An arginine on a loop of the target sat among acidic side chains of the antibody's heavy chain and formed salt bridges with two of them. The target was the Fic-like C-terminal domain-containing protein of Noviherbaspirillum saxi, and the binder was an antibody Fv. All structures and binding effects here came from computation and are not experimental findings.

Target: MDVTVEVAALLQVIQGNIPIPAMQAAMGLRNAEHFRKAYLAPAMTAGYLEMTLPDTPRSTRQRYRLTPLCLQRQRDLKGKP

Starting design: VH: EVQLQQSGPVLVKPGASVKISCKASGYTFTDYNIHWVRQSNGKSLEWIGRIDPEDGETSYKHNFKDKASLTVDKSSSTAYMELHSLTSEDSAVYYCARMFLEYWGQGTTLTVSS VL: QAVVTQESALTTSPGETVTLTCRSSTGIGAGNHILNWVQEKPDHLFTGLIAGTSARVPGVPARFSGSLIGDKAALTITGAQTEDEAIYFCALLGVTPSVFGGGTKLTVL

Predicted structure:
């Protein structure tokens, strides 16, 4: 996958449907603005991460998951020698 | 350009304490954790611990919990590792590295000699 | 605590493709860890190559790539150069303790 080191690391810690505070905890990052700018937004823009509730983006129940594109690209990495 | 500049080599006697510094530049210091790693004779690497410069939260490998103390000074963008109760077994080269091991300091050689 | 295993030494020639591997006793690709590759050159010069299994650190030559092969992480050098002679470590971060492999000495003859 052709992503930054920040995004690649984020994608490796995501399991299932995960809220932002849990993603930050898994990354060991306390600065929410930095996390959104360097990790979350680029991962979503690249099409590797998506909201589970896209119609209510600010919902307190919002979760995020790896997209089918991300899962396919991860499978492609495993298939390469 | 991201740089991690470590303090110079140290020669001390057993039982001493030393404080190694790691000055960061070229990025926002509080955005990335700092790992500390040592390389002993035989070239193996051993993770010591990491610190979050934002709030000073630390995590240590079990055998370093009483040996090392990690701190930061946000105003100078500097991470510190203090090593306590030194023995000859602690002689090694010590490194700081940024969060994903992407950028490393030049190393600090510690020699503990009677 | 995970045990991370690498080949102790490999030899290649300029222009060849060589693959270094990294295996973890707790498995590669289980969540909550970040797999990284680091290069050590003479006089203790450490540089990061790959983070997150496959992302090249800025400035790292494109001949370095990271992937997974079976249950192992892999670092592939496509078209090895004489300056690639070094020791290569893999590391698992994001867990406590974080763990390094024993390193692979790559010789380029």
């Amino acid at each position: 996958m052709d992503v930054t080191v920040e995004v690649a690391a984020l994608l490796q810690v995501i399991q299932g449907n995960i809220p932002i505070p849990a993603m930050q905890a898994a990354m060991g990052l306390r600065n929410a603005e930095h996390f959104r700018k360097a990790y979350l937004a680029p991962a979503m823009t690249a099409g590797y991460l998506e909201m589970t509730l896209p119609d209510t983006p600010r919902s307190t129940r919002q979760r995020y998951r790896l997209t089918p594109l991300c899962l396919q690209r991860q499978r492609d990495l495993k298939g390469k020698p | 350009e991201v740089q991690l500049q470590q303090s110079g080599p140290v020669l001390v006697k057993p039982g001493a304490s030393v404080k190694i510094s790691c000055k960061a530049s070229g990025y926002t210091f509080t955005d990335y954790n700092i790992h500390w790693v040592r390389q002993s004779n035989g070239k193996s690497l051993e993770w010591i611990g990491r610190i979050d410069p934002e709030d000073g939260e630390t995590s240590y490998k079990h055998n370093f919990k009483d040996k090392a103390s990690l701190t930061v000074d946000k105003s100078s963008s500097t991470a510190y590792m203090e090593l306590h109760s030194l023995t000859s077994e602690d002689s090694a080269v010590y490194y700081c590295a940024r969060m994903f091991l992407e950028y490393w300091g030049q190393g600090t050689t510690l020699t503990v000699s009677s | 605590q995970a045990v991370v295993t690498q080949e102790s030494a490999l030899t290649t020639s300029p222009g060849e493709t060589v693959t270094l591997t990294c295996r973890s006793s707790t498995g590669i690709g289980a969540g909550n860890h970040i797999l990284n590759w680091v290069q050590e050159k003479p006089d203790h010069l450490f540089t990061g190559l790959i983070a997150g299994t496959s992302a090249r650190v800025p400035g790292v030559p494109a001949r370095f790539s990271g992937s997974l092969i079976g249950d192992k992480a892999a670092l592939t050098i496509t078209g090895a150069q004489t300056e690639d002679e070094a020791i290569y470590f893999c590391a698992l971060l994001g867990v406590t303790p974080s763990v390094f492999g024993g390193g692979t000495k790559l010789t380029v003859l």

Binder residues are marked HC (heavy chain) or LC (light chain) and numbered sequentially along each chain, not by an antibody scheme. Unmarked residues belong to the target. The arginine was Arg30, paired with HC Asp55 and HC Glu57. Elsewhere, both chains met a helical surface that included Val5, Glu6, Ala9, Gln12 and Val13. Each mutant was made from and compared with the template, the best design up to that point.

Introduced into the starting template, HC F100I produced a large predicted loss in binding. HC Phe100, in CDR-H3, had packed against Glu6, Ala9, Met27 and Tyr39, whereas the mutant could not be placed on the target with confidence. A branched aliphatic side chain may have fitted this space less well than a flat ring.

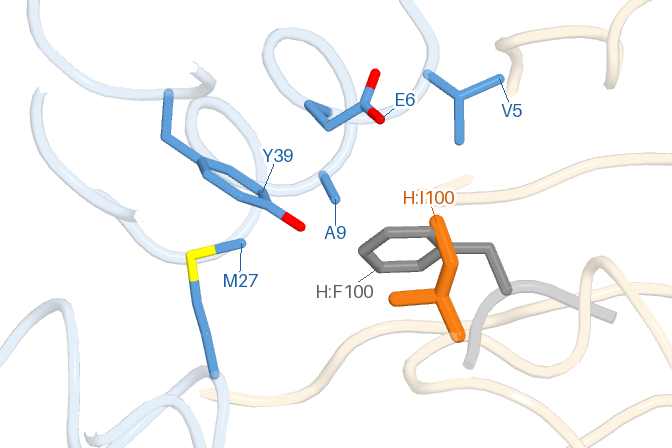
HC F100I, with the old side chain in gray, the new one in orange and target Val5, Glu6, Ala9, Met27 and Tyr39 in blue. Here and below, any dashes link polar atoms that lie close in one sampled model; the discussion ignores those that don't recur across predictions.

After HC R98I, the binder was predicted to hold the target far more loosely than the template did. HC Arg98, in CDR-H3, had only grazed Glu6, and the mutant had no reliable pose. So slight a contact did not explain the loss, though the arginine may have offset the glutamate's charge or supported the loop.

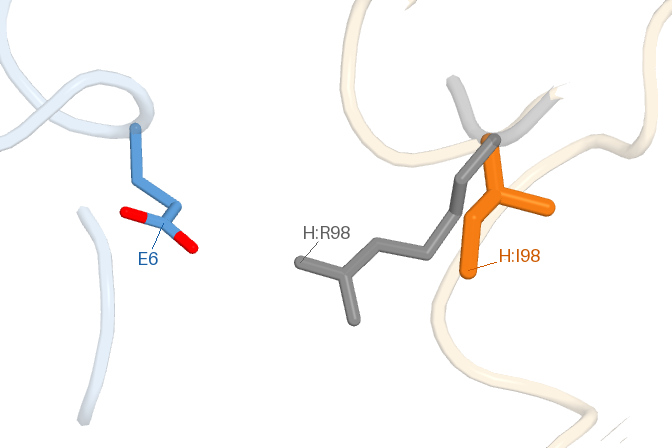
HC R98I, overlaid on the template's pose, with Glu6.

If tested, LC L35V was expected to come out level with the template. This CDR-L1 position hydrogen-bonded to Gln12 through its backbone both before and after, which probably explained why a shorter hydrophobic side chain would serve. The leucine was retained.

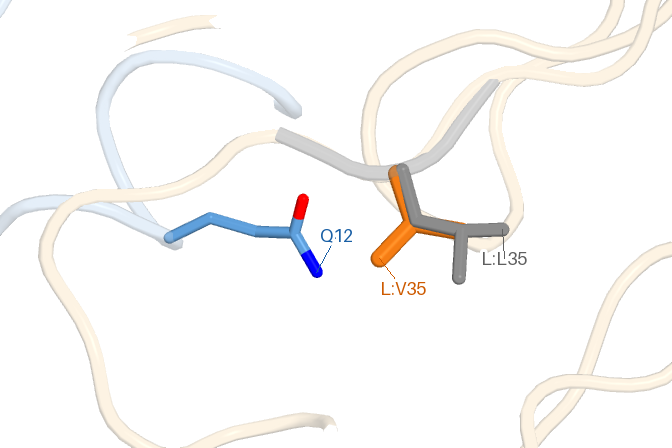
LC L35V with Gln12.

LC T53Y produced a predicted loss in binding. LC Thr53, in CDR-L2, had hydrogen-bonded to Gln12, but the tyrosine only packed against it, and the backbone bond from LC Leu35 to Gln12 also disappeared. The bulky ring seemed to have disturbed the polar partners that held the glutamine's amide.

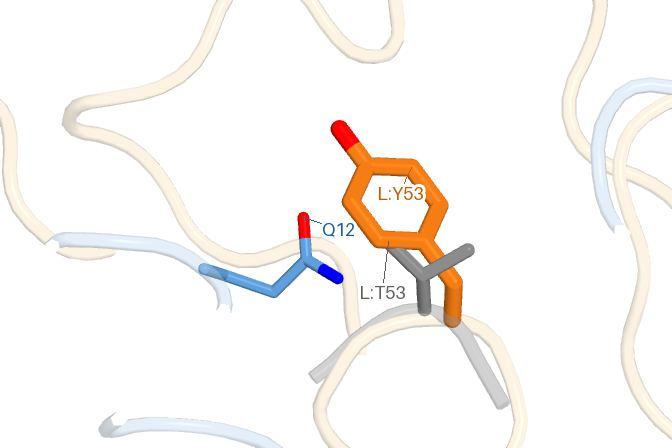
LC T53Y with Gln12.

After HC I34M, the modelled hold on the target was about as tight as the template's. Neither isoleucine nor methionine at this CDR-H1 position kept up any contact with the target, so the hydrophobic exchange had little apparent bearing on the interface. It was not carried forward.

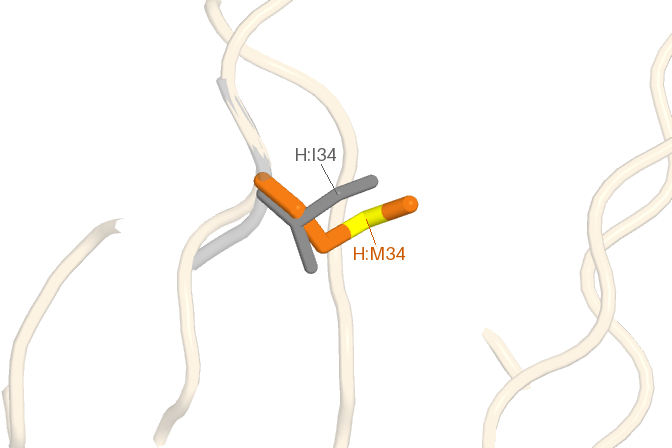
HC I34M, with no target residue near enough to be drawn.

In a test, LC A51M was expected to fall far behind the template. LC Ala51, a framework residue, had rested against Val5, and with methionine no dependable complex emerged. A methyl group may have been about all that fitted against this part of the helix.

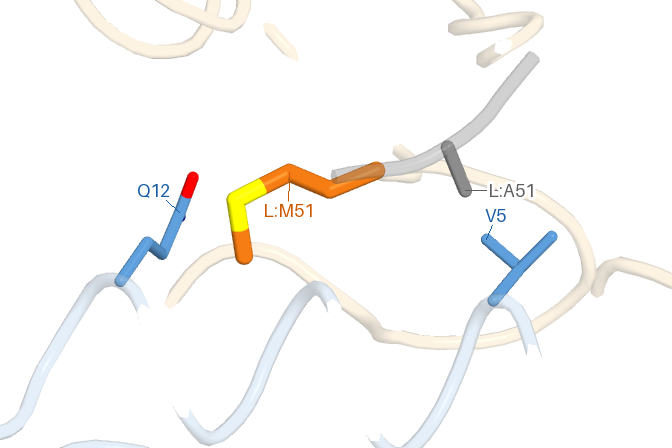
LC A51M with Val5 and Gln12.

Introduced into the template, HC R98S caused a large loss in computed binding. The arginine's marginal contact with Glu6 again gave way to an uncertain pose. Since a small polar residue fared as poorly as a hydrophobic one, the arginine's charge or reach probably mattered.

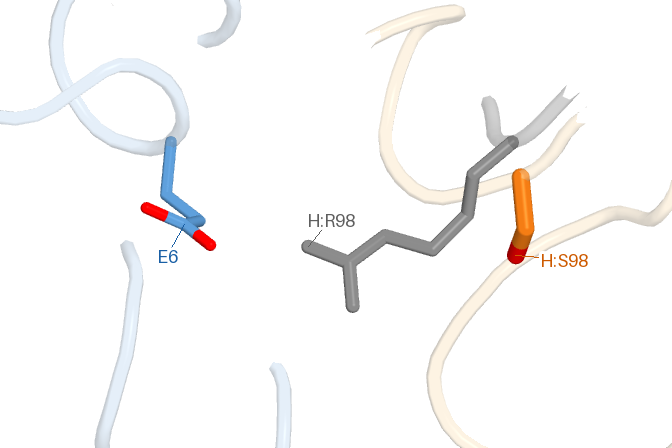
HC R98S with Glu6.

With HC Y32A, the predicted grip on the target was much looser than the template's. HC Tyr32, in CDR-H1, had hydrogen-bonded to Glu6 and packed against both Glu6 and His34. The mutant had no trustworthy placement, plausibly because alanine removed the hydroxyl and the ring together.

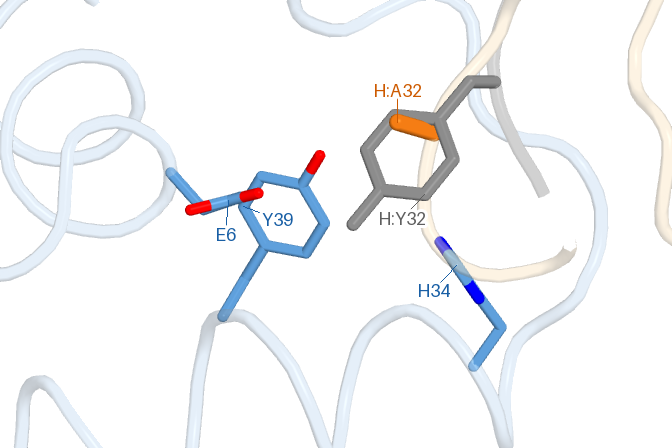
HC Y32A with Glu6, His34 and Tyr39.

If tested, HC F100R was expected to finish well behind the template. The phenylalanine's packing on Glu6, Ala9, Met27 and Tyr39 was replaced by no well-defined binding mode. Although Glu6 offered an opposite charge, a long, flexible cation apparently did not suit these partly nonpolar surroundings.

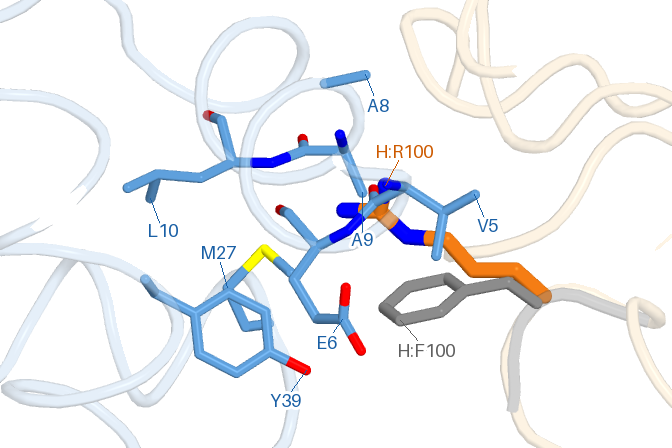
HC F100R, overlaid on the template's pose, with nearby residues including Glu6, Ala9, Met27 and Tyr39.

LC R56F brought a large predicted loss in binding. LC Arg56, in CDR-L2, had just brushed Val5, yet the mutant's position on the target was unresolved. The contacts did not account for this, though the exchange of a charged side chain for a nonpolar ring near the acidic N-terminus of the target may have contributed.

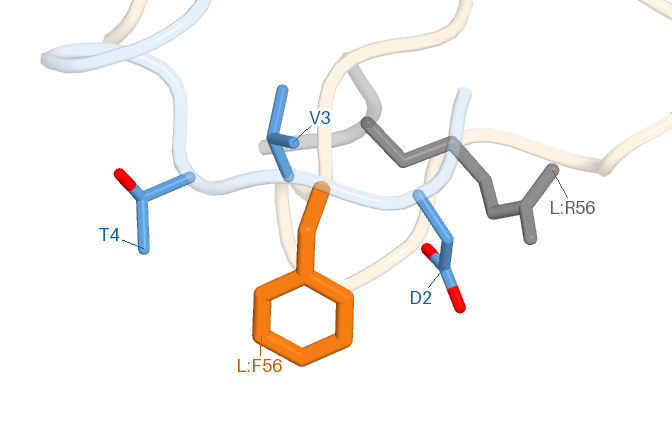
LC R56F with Asp2, Val3 and Thr4.

After HC F100L, the binder was modelled as holding on far more loosely than the template. Leucine gave no reliable pose where phenylalanine had packed on Glu6, Ala9, Met27 and Tyr39. Taken with the isoleucine mutant, this suggested that hydrophobicity could not substitute for ring shape.

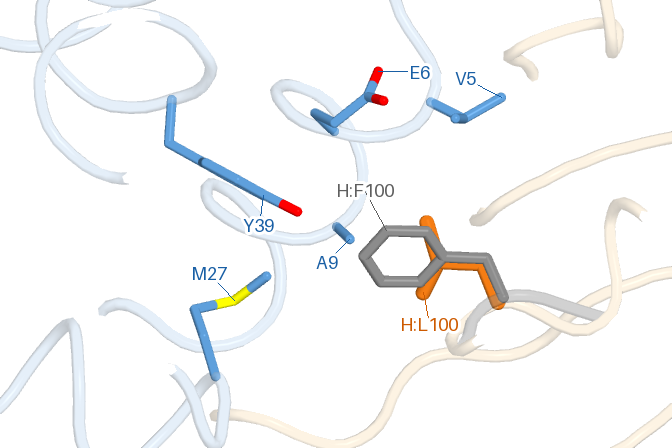
HC F100L, overlaid on the template's pose, with Val5, Glu6, Ala9, Met27 and Tyr39.

Put to a test, LC I34Y was expected to come out ahead of the template. LC Ile34, in CDR-L1, had packed on Ala9 and Val13, and tyrosine kept both contacts while reaching Gln12. HC Glu54 also gained packing against Asn31. The broader side chain probably covered more of the helix face. This mutant became the template.

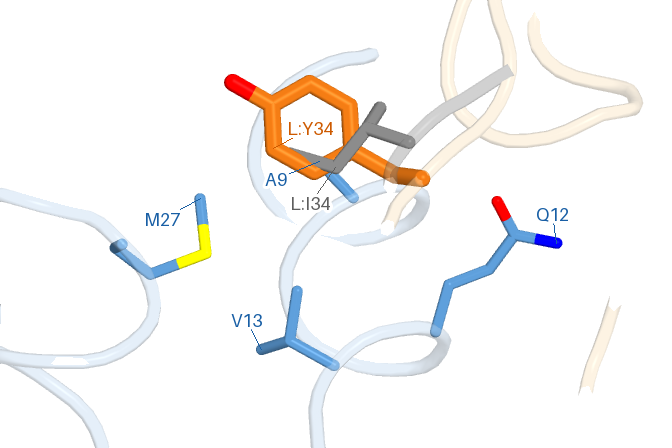
LC I34Y with Ala9, Gln12, Val13 and Met27.

Introduced into the new template, LC R56Y produced a predicted loss in binding. Where arginine had skimmed Val5, tyrosine skimmed Asp2, Val3 and Val5. LC Asn32 picked up packing on Ala26, but the backbone hydrogen bond from LC Ala30 to Gln15 was lost. Neither aromatic residue had matched arginine, hinting that its charge or flexibility was useful.

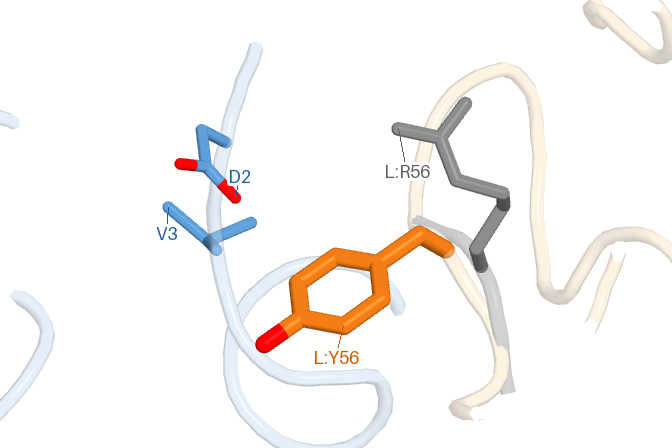
LC R56Y with Asp2 and Val3.

After HC M99W, the computed hold on the target was far weaker than the template's. HC Met99, in CDR-H3, had lain against Met27 and Leu29, while the mutant could not be positioned reliably. The rigid indole was probably too bulky for a patch to which a flexible methionine could adapt.

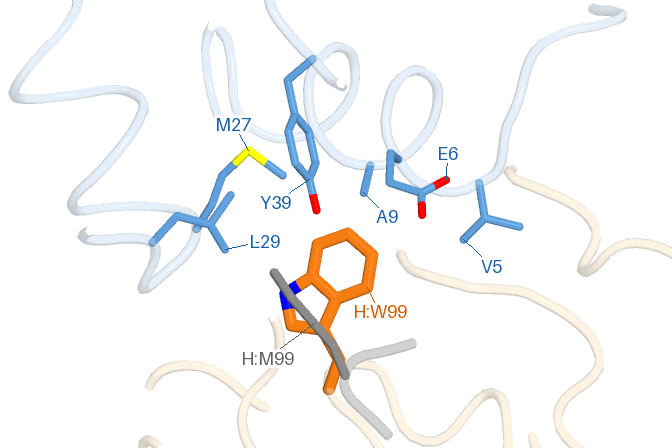
HC M99W with nearby residues including Met27, Leu29 and Tyr39.

If tested, HC D31N was expected to run even with the template. HC Asp31, in CDR-H1, had packed on His34 and hydrogen-bonded to it through the backbone. Asparagine preserved both contacts and added side-chain hydrogen bonds to target Asn31 and His34. These brought no evident benefit, perhaps because they merely replaced bonds to water, and the aspartate stayed.

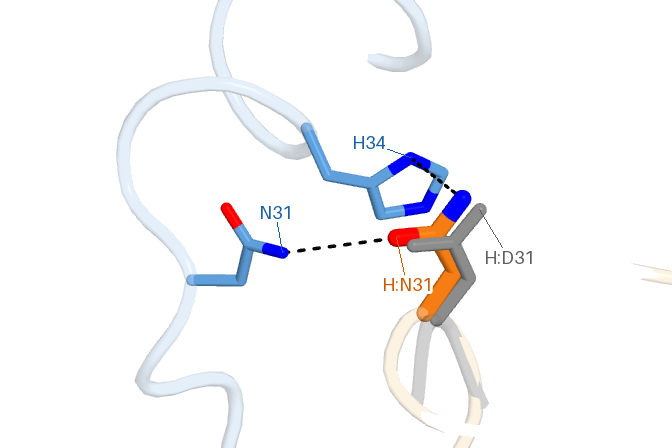
HC D31N with target Asn31 and His34.

LC L35Q led to a loss in predicted binding. The backbone hydrogen bond to Gln12 dwindled to a faint contact, and the backbone bond between LC Leu68 and Leu77 was lost. As valine had been tolerated, a hydrophobic side chain here seemed to help position the main chain.

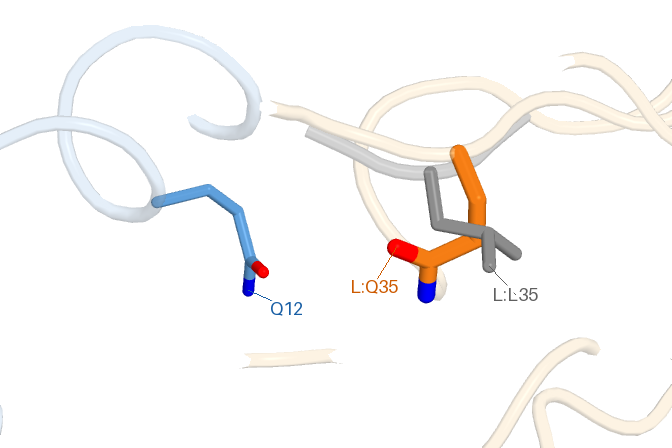
LC L35Q with Gln12.

After LC A30G, the binder was predicted to hold the target more tightly than the template did. This CDR-L1 position made a backbone hydrogen bond to Gln15 with either residue, so the contacts left the gain unexplained. Glycine may have let the loop adopt its bound shape with less strain. The mutation joined LC I34Y in the template.

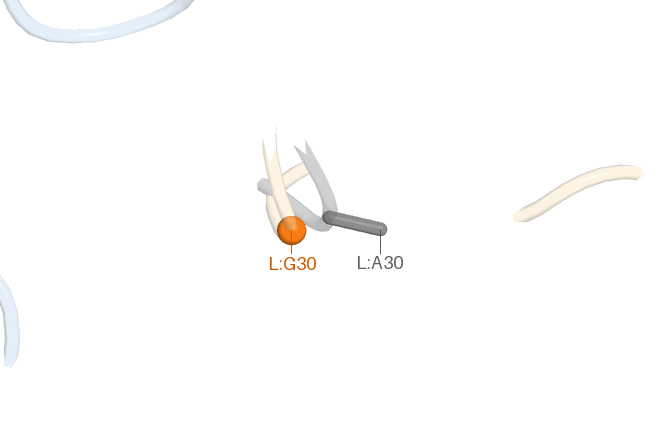
LC A30G, with no target residue near enough to be drawn.

If tested, HC F100H was expected to come out far ahead of the template. Phenylalanine had packed on Val5, Glu6, Ala9, Met27 and Tyr39. Histidine packed only on Tyr39, but also hydrogen-bonded to it. In CDR-H1, the HC Thr30 backbone gained a hydrogen bond to Asn31, HC Tyr32 gained one to His34, and HC Asp31 traded its backbone bond to His34 for a side-chain one. Unlike isoleucine, leucine or arginine, histidine kept an aromatic ring, and its smaller, polar form may have let the neighbouring loop settle against the target. The mutation was kept.

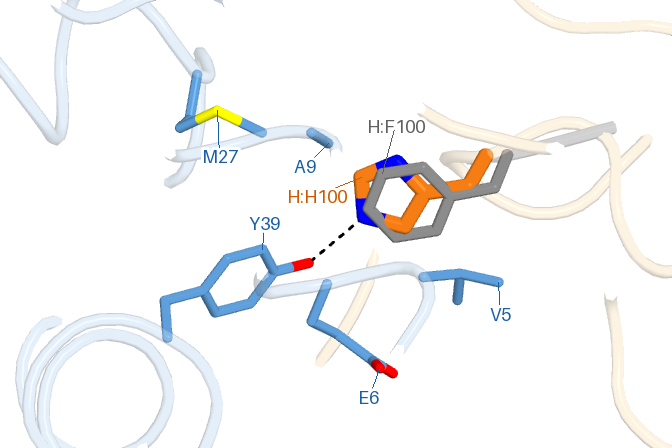
HC F100H with Val5, Glu6, Ala9, Met27 and Tyr39.

The best design overall carried LC A30G/I34Y and HC F100H. Its interface was modelled with confidence, and its predicted binding was far better than that of the starting design.

Final design: VH: EVQLQQSGPVLVKPGASVKISCKASGYTFTDYNIHWVRQSNGKSLEWIGRIDPEDGETSYKHNFKDKASLTVDKSSSTAYMELHSLTSEDSAVYYCARMHLEYWGQGTTLTVSS VL: QAVVTQESALTTSPGETVTLTCRSSTGIGGGNHYLNWVQEKPDHLFTGLIAGTSARVPGVPARFSGSLIGDKAALTITGAQTEDEAIYFCALLGVTPSVFGGGTKLTVL

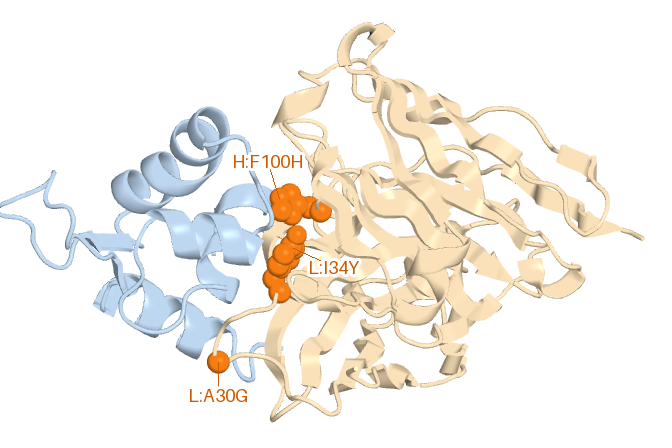
The whole final complex, with the target in pale blue, the binder in pale orange and the side chains that differ from the start as orange spheres.

On the heavy chain, the predictions favored a compact aromatic ring at HC 100 that could hydrogen-bond to Tyr39, tyrosine at HC 32 against Glu6 and His34, and methionine at HC 99 against Met27 and Leu29. The acidic CDR-H2 residues around Arg30 persisted in the final interface, although they were never varied.

On the light chain, they favored tyrosine at LC 34 across Ala9, Gln12 and Val13, a small residue at LC 51 against Val5, and glycine at LC 30. Gln12 appeared best served by a small hydrogen-bonding side chain at LC 53 and by the backbone of a hydrophobic residue at LC 35.

The predictions argued against aliphatic residues or arginine at HC 100, added bulk at HC 99, LC 51 or LC 53, and loss of the hydrogen bonds to Gln12. They also favored keeping HC Arg98 and LC Arg56, which made little direct contact with the target but were costly to replace in every mutant tried.